User: The target is a PTS EIIB type-4 domain-containing protein from Bacillota, and the binder is a 66-residue minibinder.
Target sequence: MGIIVCRVDDRLIHGQVATSWIRGNNIEVVVVVDDRIAKDATQLSILKVAAPAEVKVYAQSVEKFTEKYKMGILDKYRTMLVFENVYAPLALVENGIPIKTLNLGGMRFKDGRKQITKALSVSEEEERAIHKLHELGVDLEHRQVMADNKVDVMTLL
Starting binder: VSEKTIKLIRLVEHLRETLREVRRLLRNGEVSDPEDRRELREIFVFKVKELAEAKRRLREQIAREQ

Computed backbone of the complex, before any changes:
Amino acid sequence: MGIIVCRVDDRLIHGQVATSWIRGNNIEVVVVVDDRIAKDATQLSILKVAAPAEVKVYAQSVEKFTEKYKMGILDKYRTMLVFENVYAPLALVENGIPIKTLNLGGMRFKDGRKQITKALSVSEEEERAIHKLHELGVDLEHRQVMADNKVDVMTLL
Amino acid sequence: VSEKTIKLIRLVEHLRETLREVRRLLRNGEVSDPEDRRELREIFVFKVKELAEAKRRLREQIAREQ
């Protein structure tokens, strides 16, 4: 089945919001793609306890995920990719991973970010990455939950 | 013992293991970030509710099979 959902959320898997995306799409496998988190056993433990019982959770570097994807390991699983930032999905697209739609679900306000919606704030560097993703053909949507109307991120920048 | 019963037993066992892990992560400063700790406490509450529901479903399924 392959990659069904791609979502950026700087809280990764949290509360019922991420669970609704997982269950609403019958996701079997969640992969957090992040070079730092792939080496962080404590963060992986938090991610695993956050997910529904029926779902397997992995954390992988960009390079390792690309390798496993190209081997066809994900072909038989409904997979959700979760990112803490916009840079990891850009790197995957640059590696040839087919991300058709990227949901920018949550990027909290911080110093250096401009708030665009209640749940979406971006820095200048993040905005450049978003434009690059768009240039590479990725459809960028913003909504926190599946029931919300999606908004084209490019109209908000 | 039916496949449905076996799945419910495994779910109960998984939820018990999950709750033990949440308790471990909350103990002794294993996780110190306040937001991560708050998220773990929220997860704990939800998993307790899930465990109670899974146990109820298991009891009903066992009764049905008698």
How does the starting design sit?

Model: It is two helices joined by a loop, both lying on the target. On helix 1, binder residue H14 rests on the target's A53, T18, E21 and V22 gather around V49, and L25 meets S45. In the loop, V31 covers I46. On helix 2, L40 also covers I46, I43 sits against V49 and A50, and F46 lies on Q16. Polar contacts surround these: E35, E39 and E50 form salt bridges with R108, R11 and R23, D36 hydrogen-bonds to Q43, and the K47 side chain hydrogen-bonds to the backbone of A51. One awkward spot is binder R38, close to the target's R11 with the same charge. Structures and binding outcomes here are all computed; none has been measured.

User: Take V31L/F46Y first, one edit in the loop and one on helix 2. How does that mutant do?

Model: Its predicted affinity is lower, so the starting design stays the incumbent. V31 covers the target's I46 and F46 lies on Q16, but the model does not place either replacement reliably. Leucine is bulkier than valine and tyrosine adds a polar hydroxyl, so either might fit less well; the pair can't say which matters.

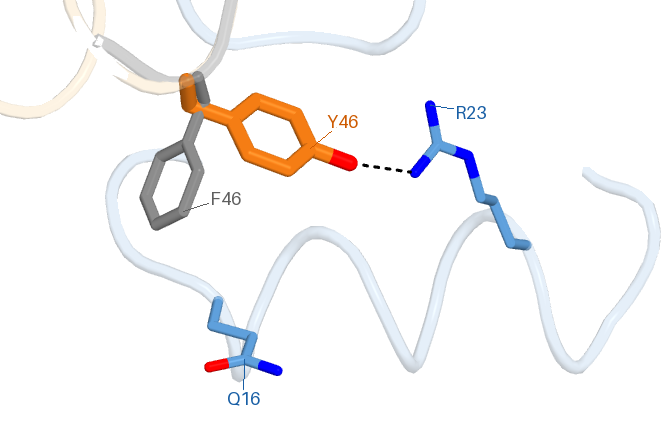
Close-up of F46Y near the target's Q16 and R23, with the old side chain gray, the new one orange and the target blue. Only one of the repeated predictions is pictured each time, with dashes for its possible hydrogen bonds; a bond that most other predictions lack is treated as absent in the text.

User: And V22T, alone on helix 1?

Model: Predicted binding is weaker, and the incumbent holds. V22 rests against the target's V49, a contact between two nonpolar side chains. Threonine is about the same size but carries a hydroxyl, which probably suits that neighbor less. Its position is uncertain in the model, so the reason is tentative, but the loss belongs to this edit alone.

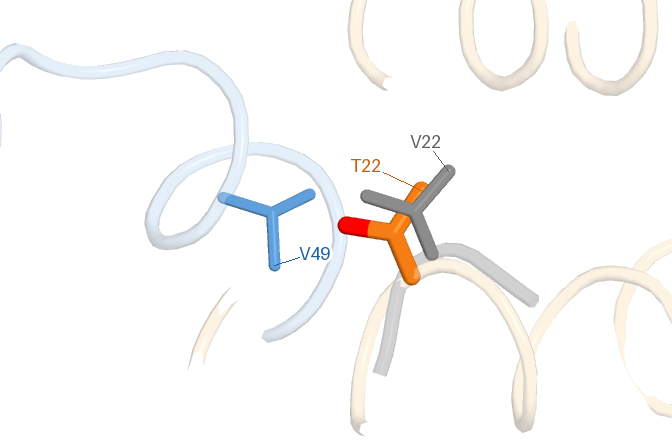
Close-up of V22T beside the target's V49.

User: What about H14Q/D33S, on helix 1 and in the loop?

Model: This mutant comes out ahead in the prediction and becomes the incumbent. The contacts don't explain why. H14 sat on the target's A53, whereas Q14 only grazes A53 and E54, and residue 33 has no steady target contact as aspartate or as serine. The gain belongs to the pair, with no way to divide it.

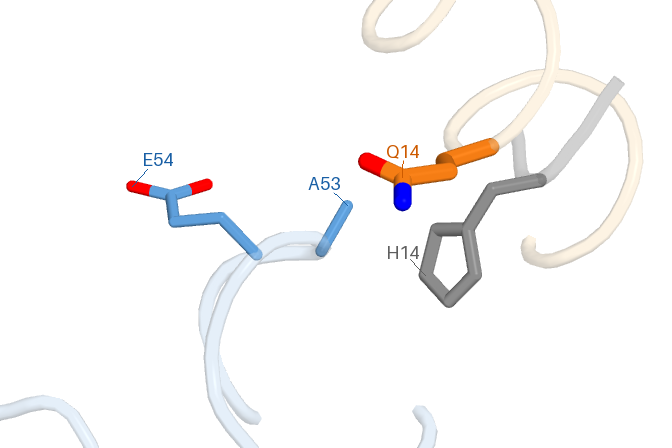
Close-up of H14Q near the target's A53 and E54.

User: On that new incumbent, try V31T/E35Y, in the loop and at the start of helix 2.

Model: Predicted affinity is much lower, and both edits are dropped. V31 covers the target's I46, and E35 forms a salt bridge with R108. Tyrosine has no negative charge to offer that arginine, which may account for part of the drop. Neither new side chain is confidently positioned, and the two effects can't be separated.

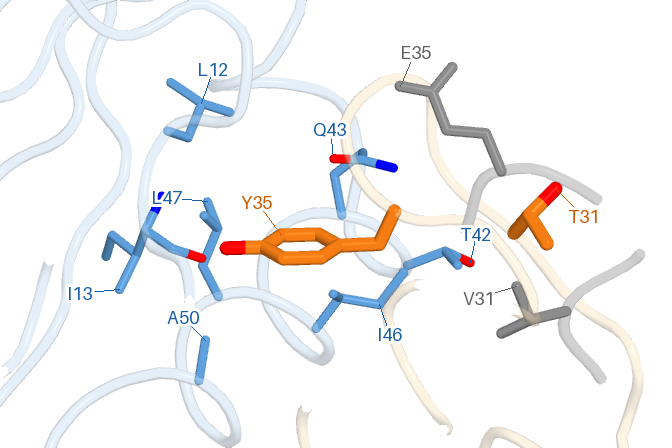
Close-up of V31T/E35Y laid onto the earlier design's pose, with the target's L12, I13, T42, Q43, I46, L47 and A50.

User: Does E53D, farther along helix 2, change anything?

Model: Hardly: predicted binding is about the same, and the incumbent is kept. E53 has no steady contact with the target, and neither does D53. The edit keeps the negative charge and shortens the side chain slightly, so a flat result is what one would expect away from the interface.

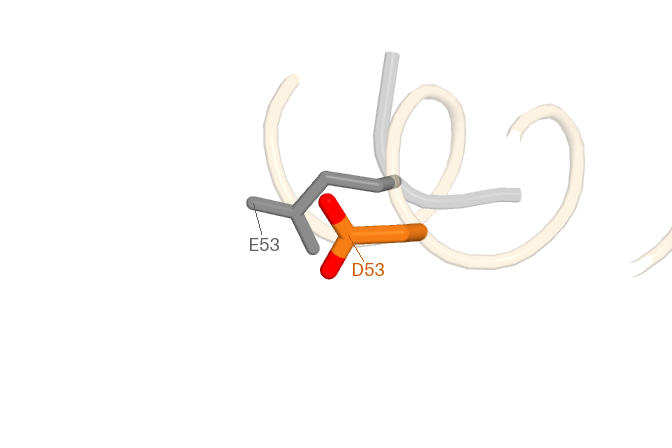
Close-up of E53D, with no target residue near enough to be drawn.

User: Next is I43N/K47L, both on helix 2.

Model: It falls far behind in the prediction, and the incumbent stays. I43 sits against the target's V49 and A50, while the K47 side chain hydrogen-bonds to the backbone of A51. The edits seem to reverse the chemistry at both places: asparagine brings polarity to a nonpolar patch, and leucine cannot make a side-chain hydrogen bond. The model is unsure of both new positions, and the blame can't be divided.

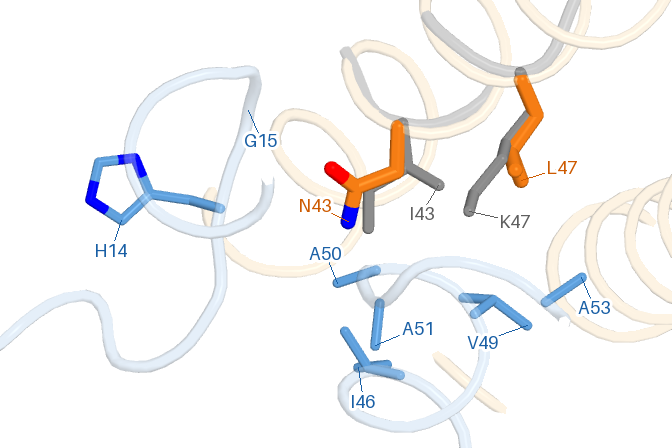
Close-up of I43N/K47L near the target's H14, G15, I46, V49, A50, A51 and A53.

User: Then V31I/E35I, which puts isoleucine at both positions?

Model: Predicted binding is much weaker, so neither edit is kept. V31I is a modest change, one nonpolar side chain for a slightly larger one over the target's I46. E35I is more drastic, since it removes the charge that pairs with R108. That lost charge is a plausible cause, but the edits came together and the new contacts are not resolved.

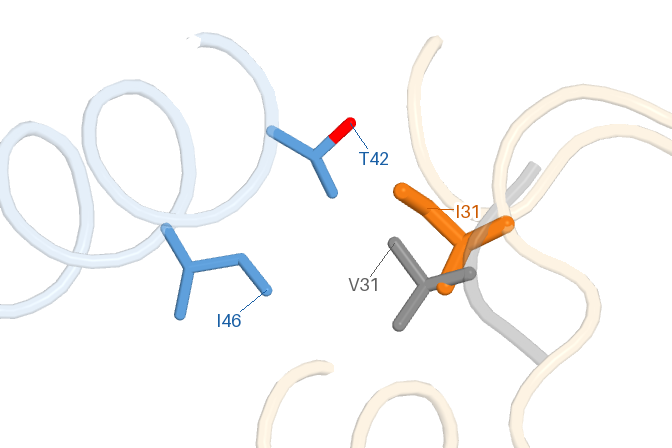
Close-up of V31I near the target's T42 and I46.

User: Position 14 again, with Q14L on its own?

Model: Predicted affinity is higher, and Q14L joins the incumbent. Q14 only skimmed the target's A53 and E54; L14 settles firmly on A53. A nonpolar side chain against alanine's methyl group is a likely reason for the gain. Loop residue E30 also comes to rest on T42 in this model. As a single edit, Q14L earns the credit.

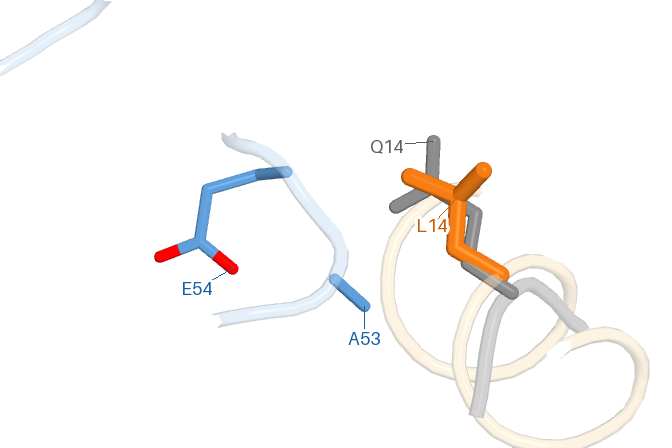
Close-up of Q14L near the target's A53 and E54.

User: Would L14M/V31A build on that?

Model: No, it comes out behind in the prediction, and L14 and V31 are retained. M14 still rests on the target's A53, so that contact survives. A31 merely brushes T42 and I46, and E30 loses its hydrogen bond and its packing against T42. Alanine may be too small to cover I46 as valine does, though the methionine could contribute too.

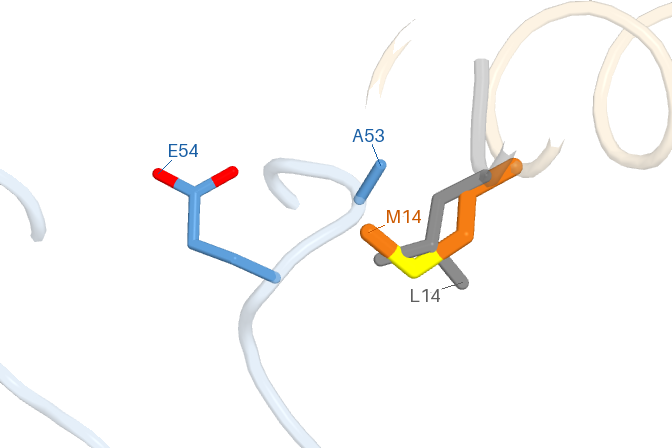
Close-up of L14M near the target's A53 and E54.

User: What do two phenylalanines do, in L25F/E42F?

Model: Predicted affinity drops a long way, and the incumbent is unchanged. L25, on helix 1, sits against the target's S45; E42, on helix 2, has no steady contact in the incumbent. Phenylalanine's bulk may be hard to fit at 25, but the model gives no dependable position for either ring, and the edits are not separated.

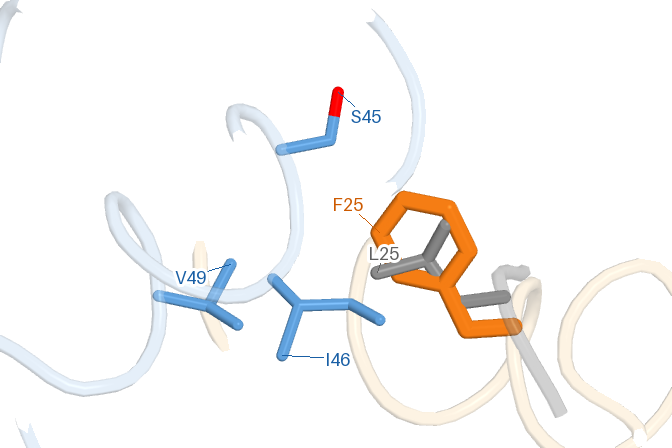
Close-up of L25F near the target's S45, I46 and V49.

User: How about F46L/K47L, neighbors on helix 2?

Model: This mutant is far behind in the prediction and is set aside. F46 touches the target's Q16 only lightly here, while K47 hydrogen-bonds through its side chain to the backbone of A51. Leucine cannot make that bond, a reasonable suspect for the loss, but exchanging the aromatic ring may matter as well. The new side chains are not reliably placed.

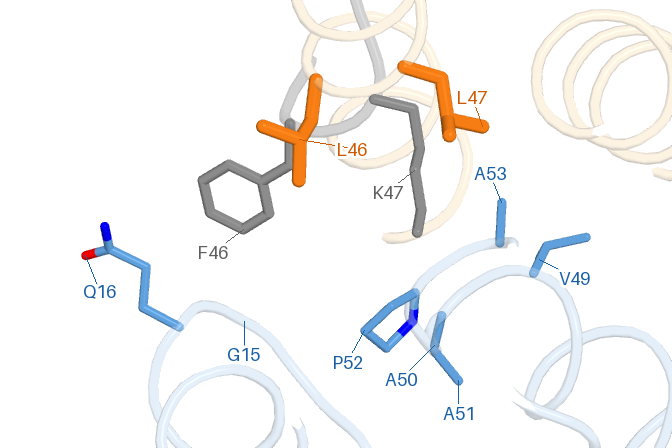
Close-up of F46L/K47L near the target's G15, Q16, V49, A50, A51, P52 and A53.

User: And E21W/K47E, one edit on each helix?

Model: Predicted binding is much weaker, and the incumbent remains. E21 lies against the target's V49, and K47 holds the backbone of A51. Tryptophan is far larger than glutamate, so crowding at V49 is possible, while K47E reverses a charge. The model leaves both new positions uncertain, so the cause stays open.

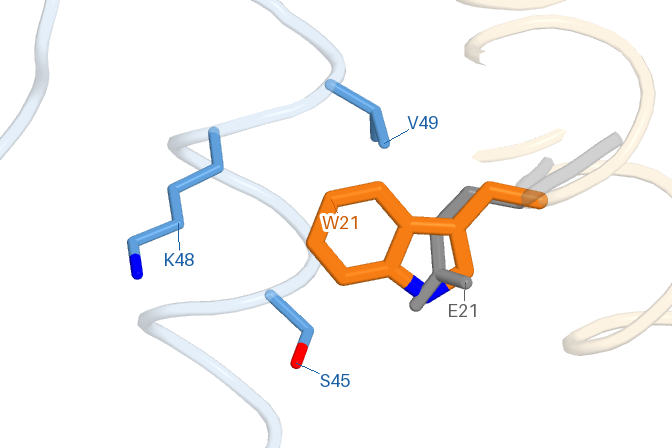
Close-up of E21W near the target's S45, K48 and V49.

User: Try L14F/E30I, on helix 1 and in the loop.

Model: Predicted affinity is lower, and neither edit is carried forward. F14 keeps contact with the target's A53, but its neighbor L15 loses its own hold there. E30 had hydrogen-bonded to T42 and rested on it; I30 only grazes it, having no side-chain group for such a bond. L25 gains contact with I46. The lost hydrogen bond may outweigh that, but the pair hides each edit's share.

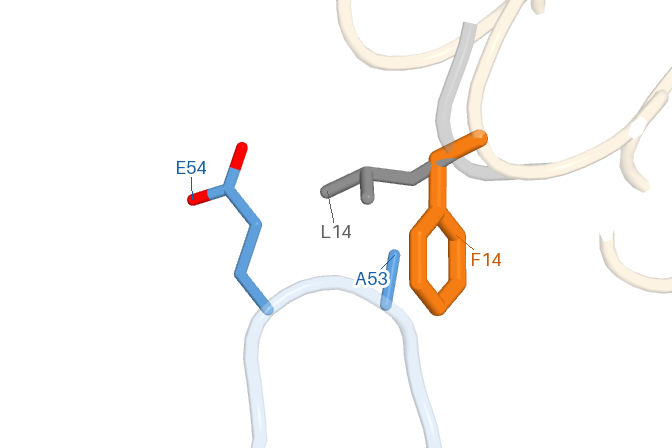
Close-up of L14F near the target's A53 and E54.

User: What if positive charge goes in, as E21K/I43R?

Model: It lands far behind in the prediction, and the incumbent stands. E21 and I43 both touch the target's V49, and I43 also covers A50. Arginine puts a charge where isoleucine met nonpolar side chains, which probably hurts. E21K may add to the damage, and neither new side chain has a trustworthy position.

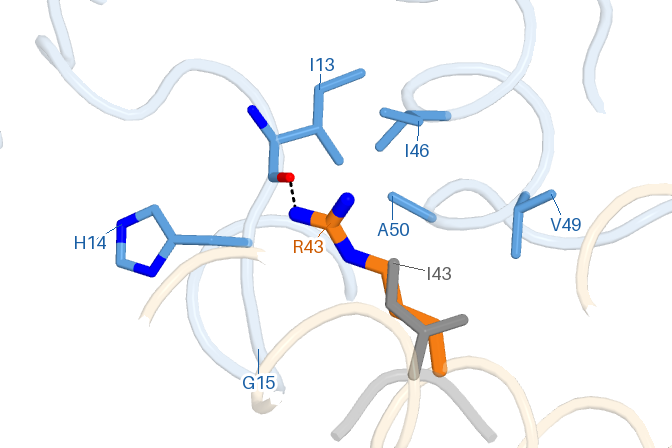
Close-up of I43R near the target's I13, H14, G15, I46, V49 and A50.

User: Now E39T/K47Q, both on helix 2.

Model: Predicted binding is stronger, and this mutant becomes the incumbent. Q47 hydrogen-bonds through its side chain to the backbone of the target's V49 and A51, where K47 reached only A51. T39 gives up the salt bridge with R11 and just brushes I46. D36 regains a hydrogen bond to Q43, while E30 loses T42 and E35 loses R108. The extra backbone bond may outweigh those losses, but the credit is shared.

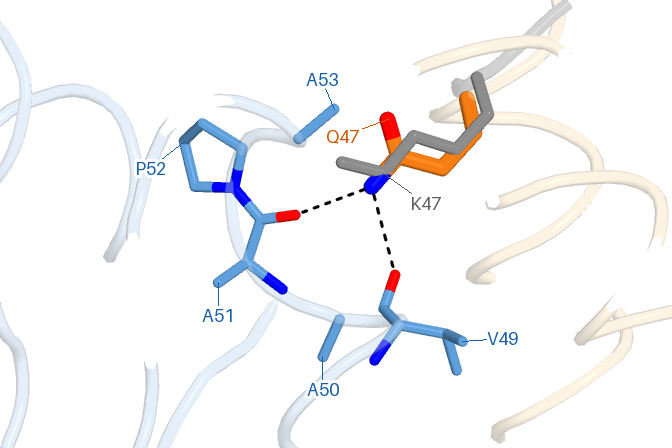
Close-up of K47Q near the target's V49, A50, A51, P52 and A53.

User: With T39 and Q47 in place, what does T18L/Q47K do?

Model: Predicted affinity is much lower, so T18 and Q47 stay. L18 touches the target's V49 and A53, more than T18 did, and E35 recovers its salt bridge with R108. Against that, K47 loses the bond to V49's backbone and keeps only the one to A51. That single loss hardly seems enough for so large a drop, so the contacts leave much unexplained.

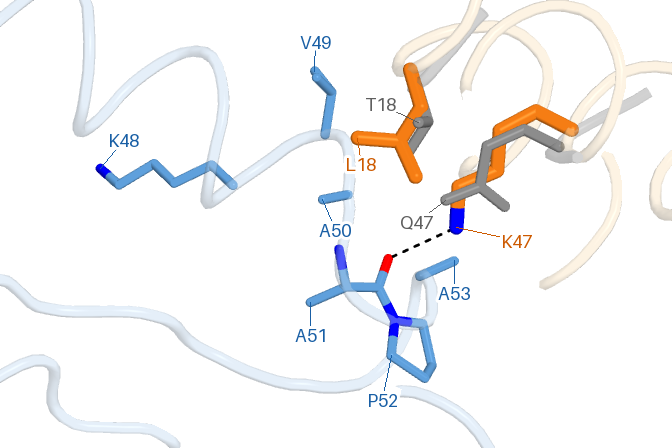
Close-up of T18L/Q47K near the target's K48, V49, A50, A51, P52 and A53.

User: And L14Q/Q47K, which restores earlier residues at both positions?

Model: It comes out behind in the prediction, and the incumbent is kept. Q14 slips back to grazing the target's A53 and E54, and K47 again reaches the backbone of A51 but not V49. The salt bridge from E35 to R108 returns without rescuing the mutant. Weaker nonpolar contact at 14 fits the earlier Q14L result, though the share due to 47 is not isolated.

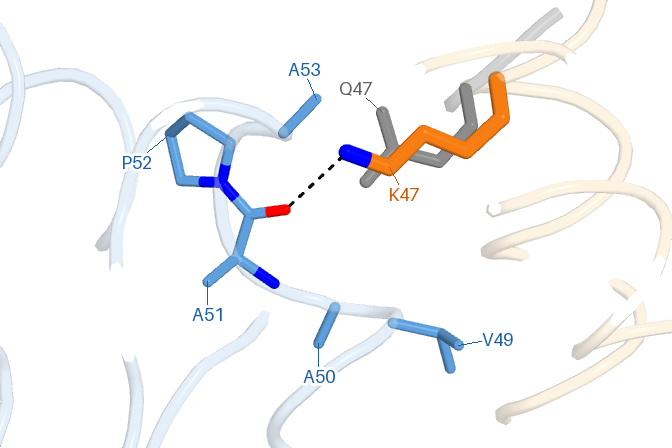
Close-up of Q47K near the target's V49, A50, A51, P52 and A53.

User: Which design is best overall, and what does this target want from a binder?

Model: The best is the incumbent carrying H14L/D33S/E39T/K47Q relative to the start, and its predicted binding is far stronger than the starting design's.
Final binder: VSEKTIKLIRLVELLRETLREVRRLLRNGEVSSPEDRRTLREIFVFQVKELAEAKRRLREQIAREQ

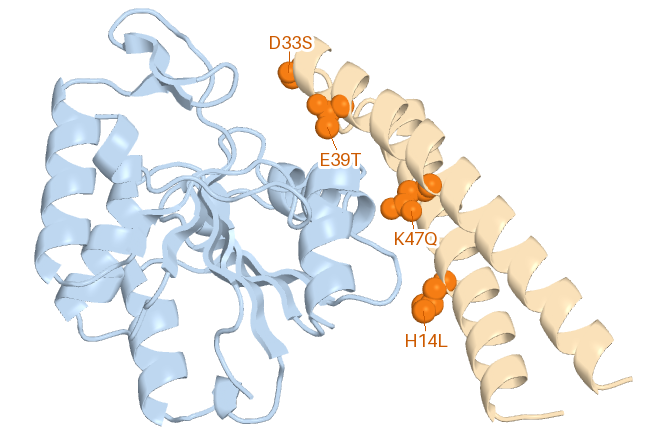
The whole final complex, with the target pale blue, the binder pale orange and the side chains that differ from the start shown as orange spheres.

The predictions favor a nonpolar core across both helices. Leucine at 14 suits the target's A53 better than glutamine, and valine at 22 suits V49 better than threonine; single edits support both. Isoleucine at 43, against V49 and A50, looks important too, since mutants with asparagine or arginine there fall far behind, though always alongside a second edit. L25 and F46 are likewise best left alone, with the same caution.

Position 47 favors a neutral side chain that can hydrogen-bond to the target's exposed backbone at V49 and A51. Glutamine does best there; mutants with leucine, glutamate or a return to lysine all do worse, each with a partner edit. T18 and E21 also look worth keeping beside V49, even though leucine at 18 gains contact.

Around the rim, acidic residues suit the target's arginines: in the final model E42 pairs with R11 and E50 with R23. Not every such pair is needed, as the best design lacks the one between E35 and R108. Still, avoid replacing E35 and V31 together, and avoid placing bulk or positive charge against V49 without good reason. Position 53, away from the interface, tolerates a small change.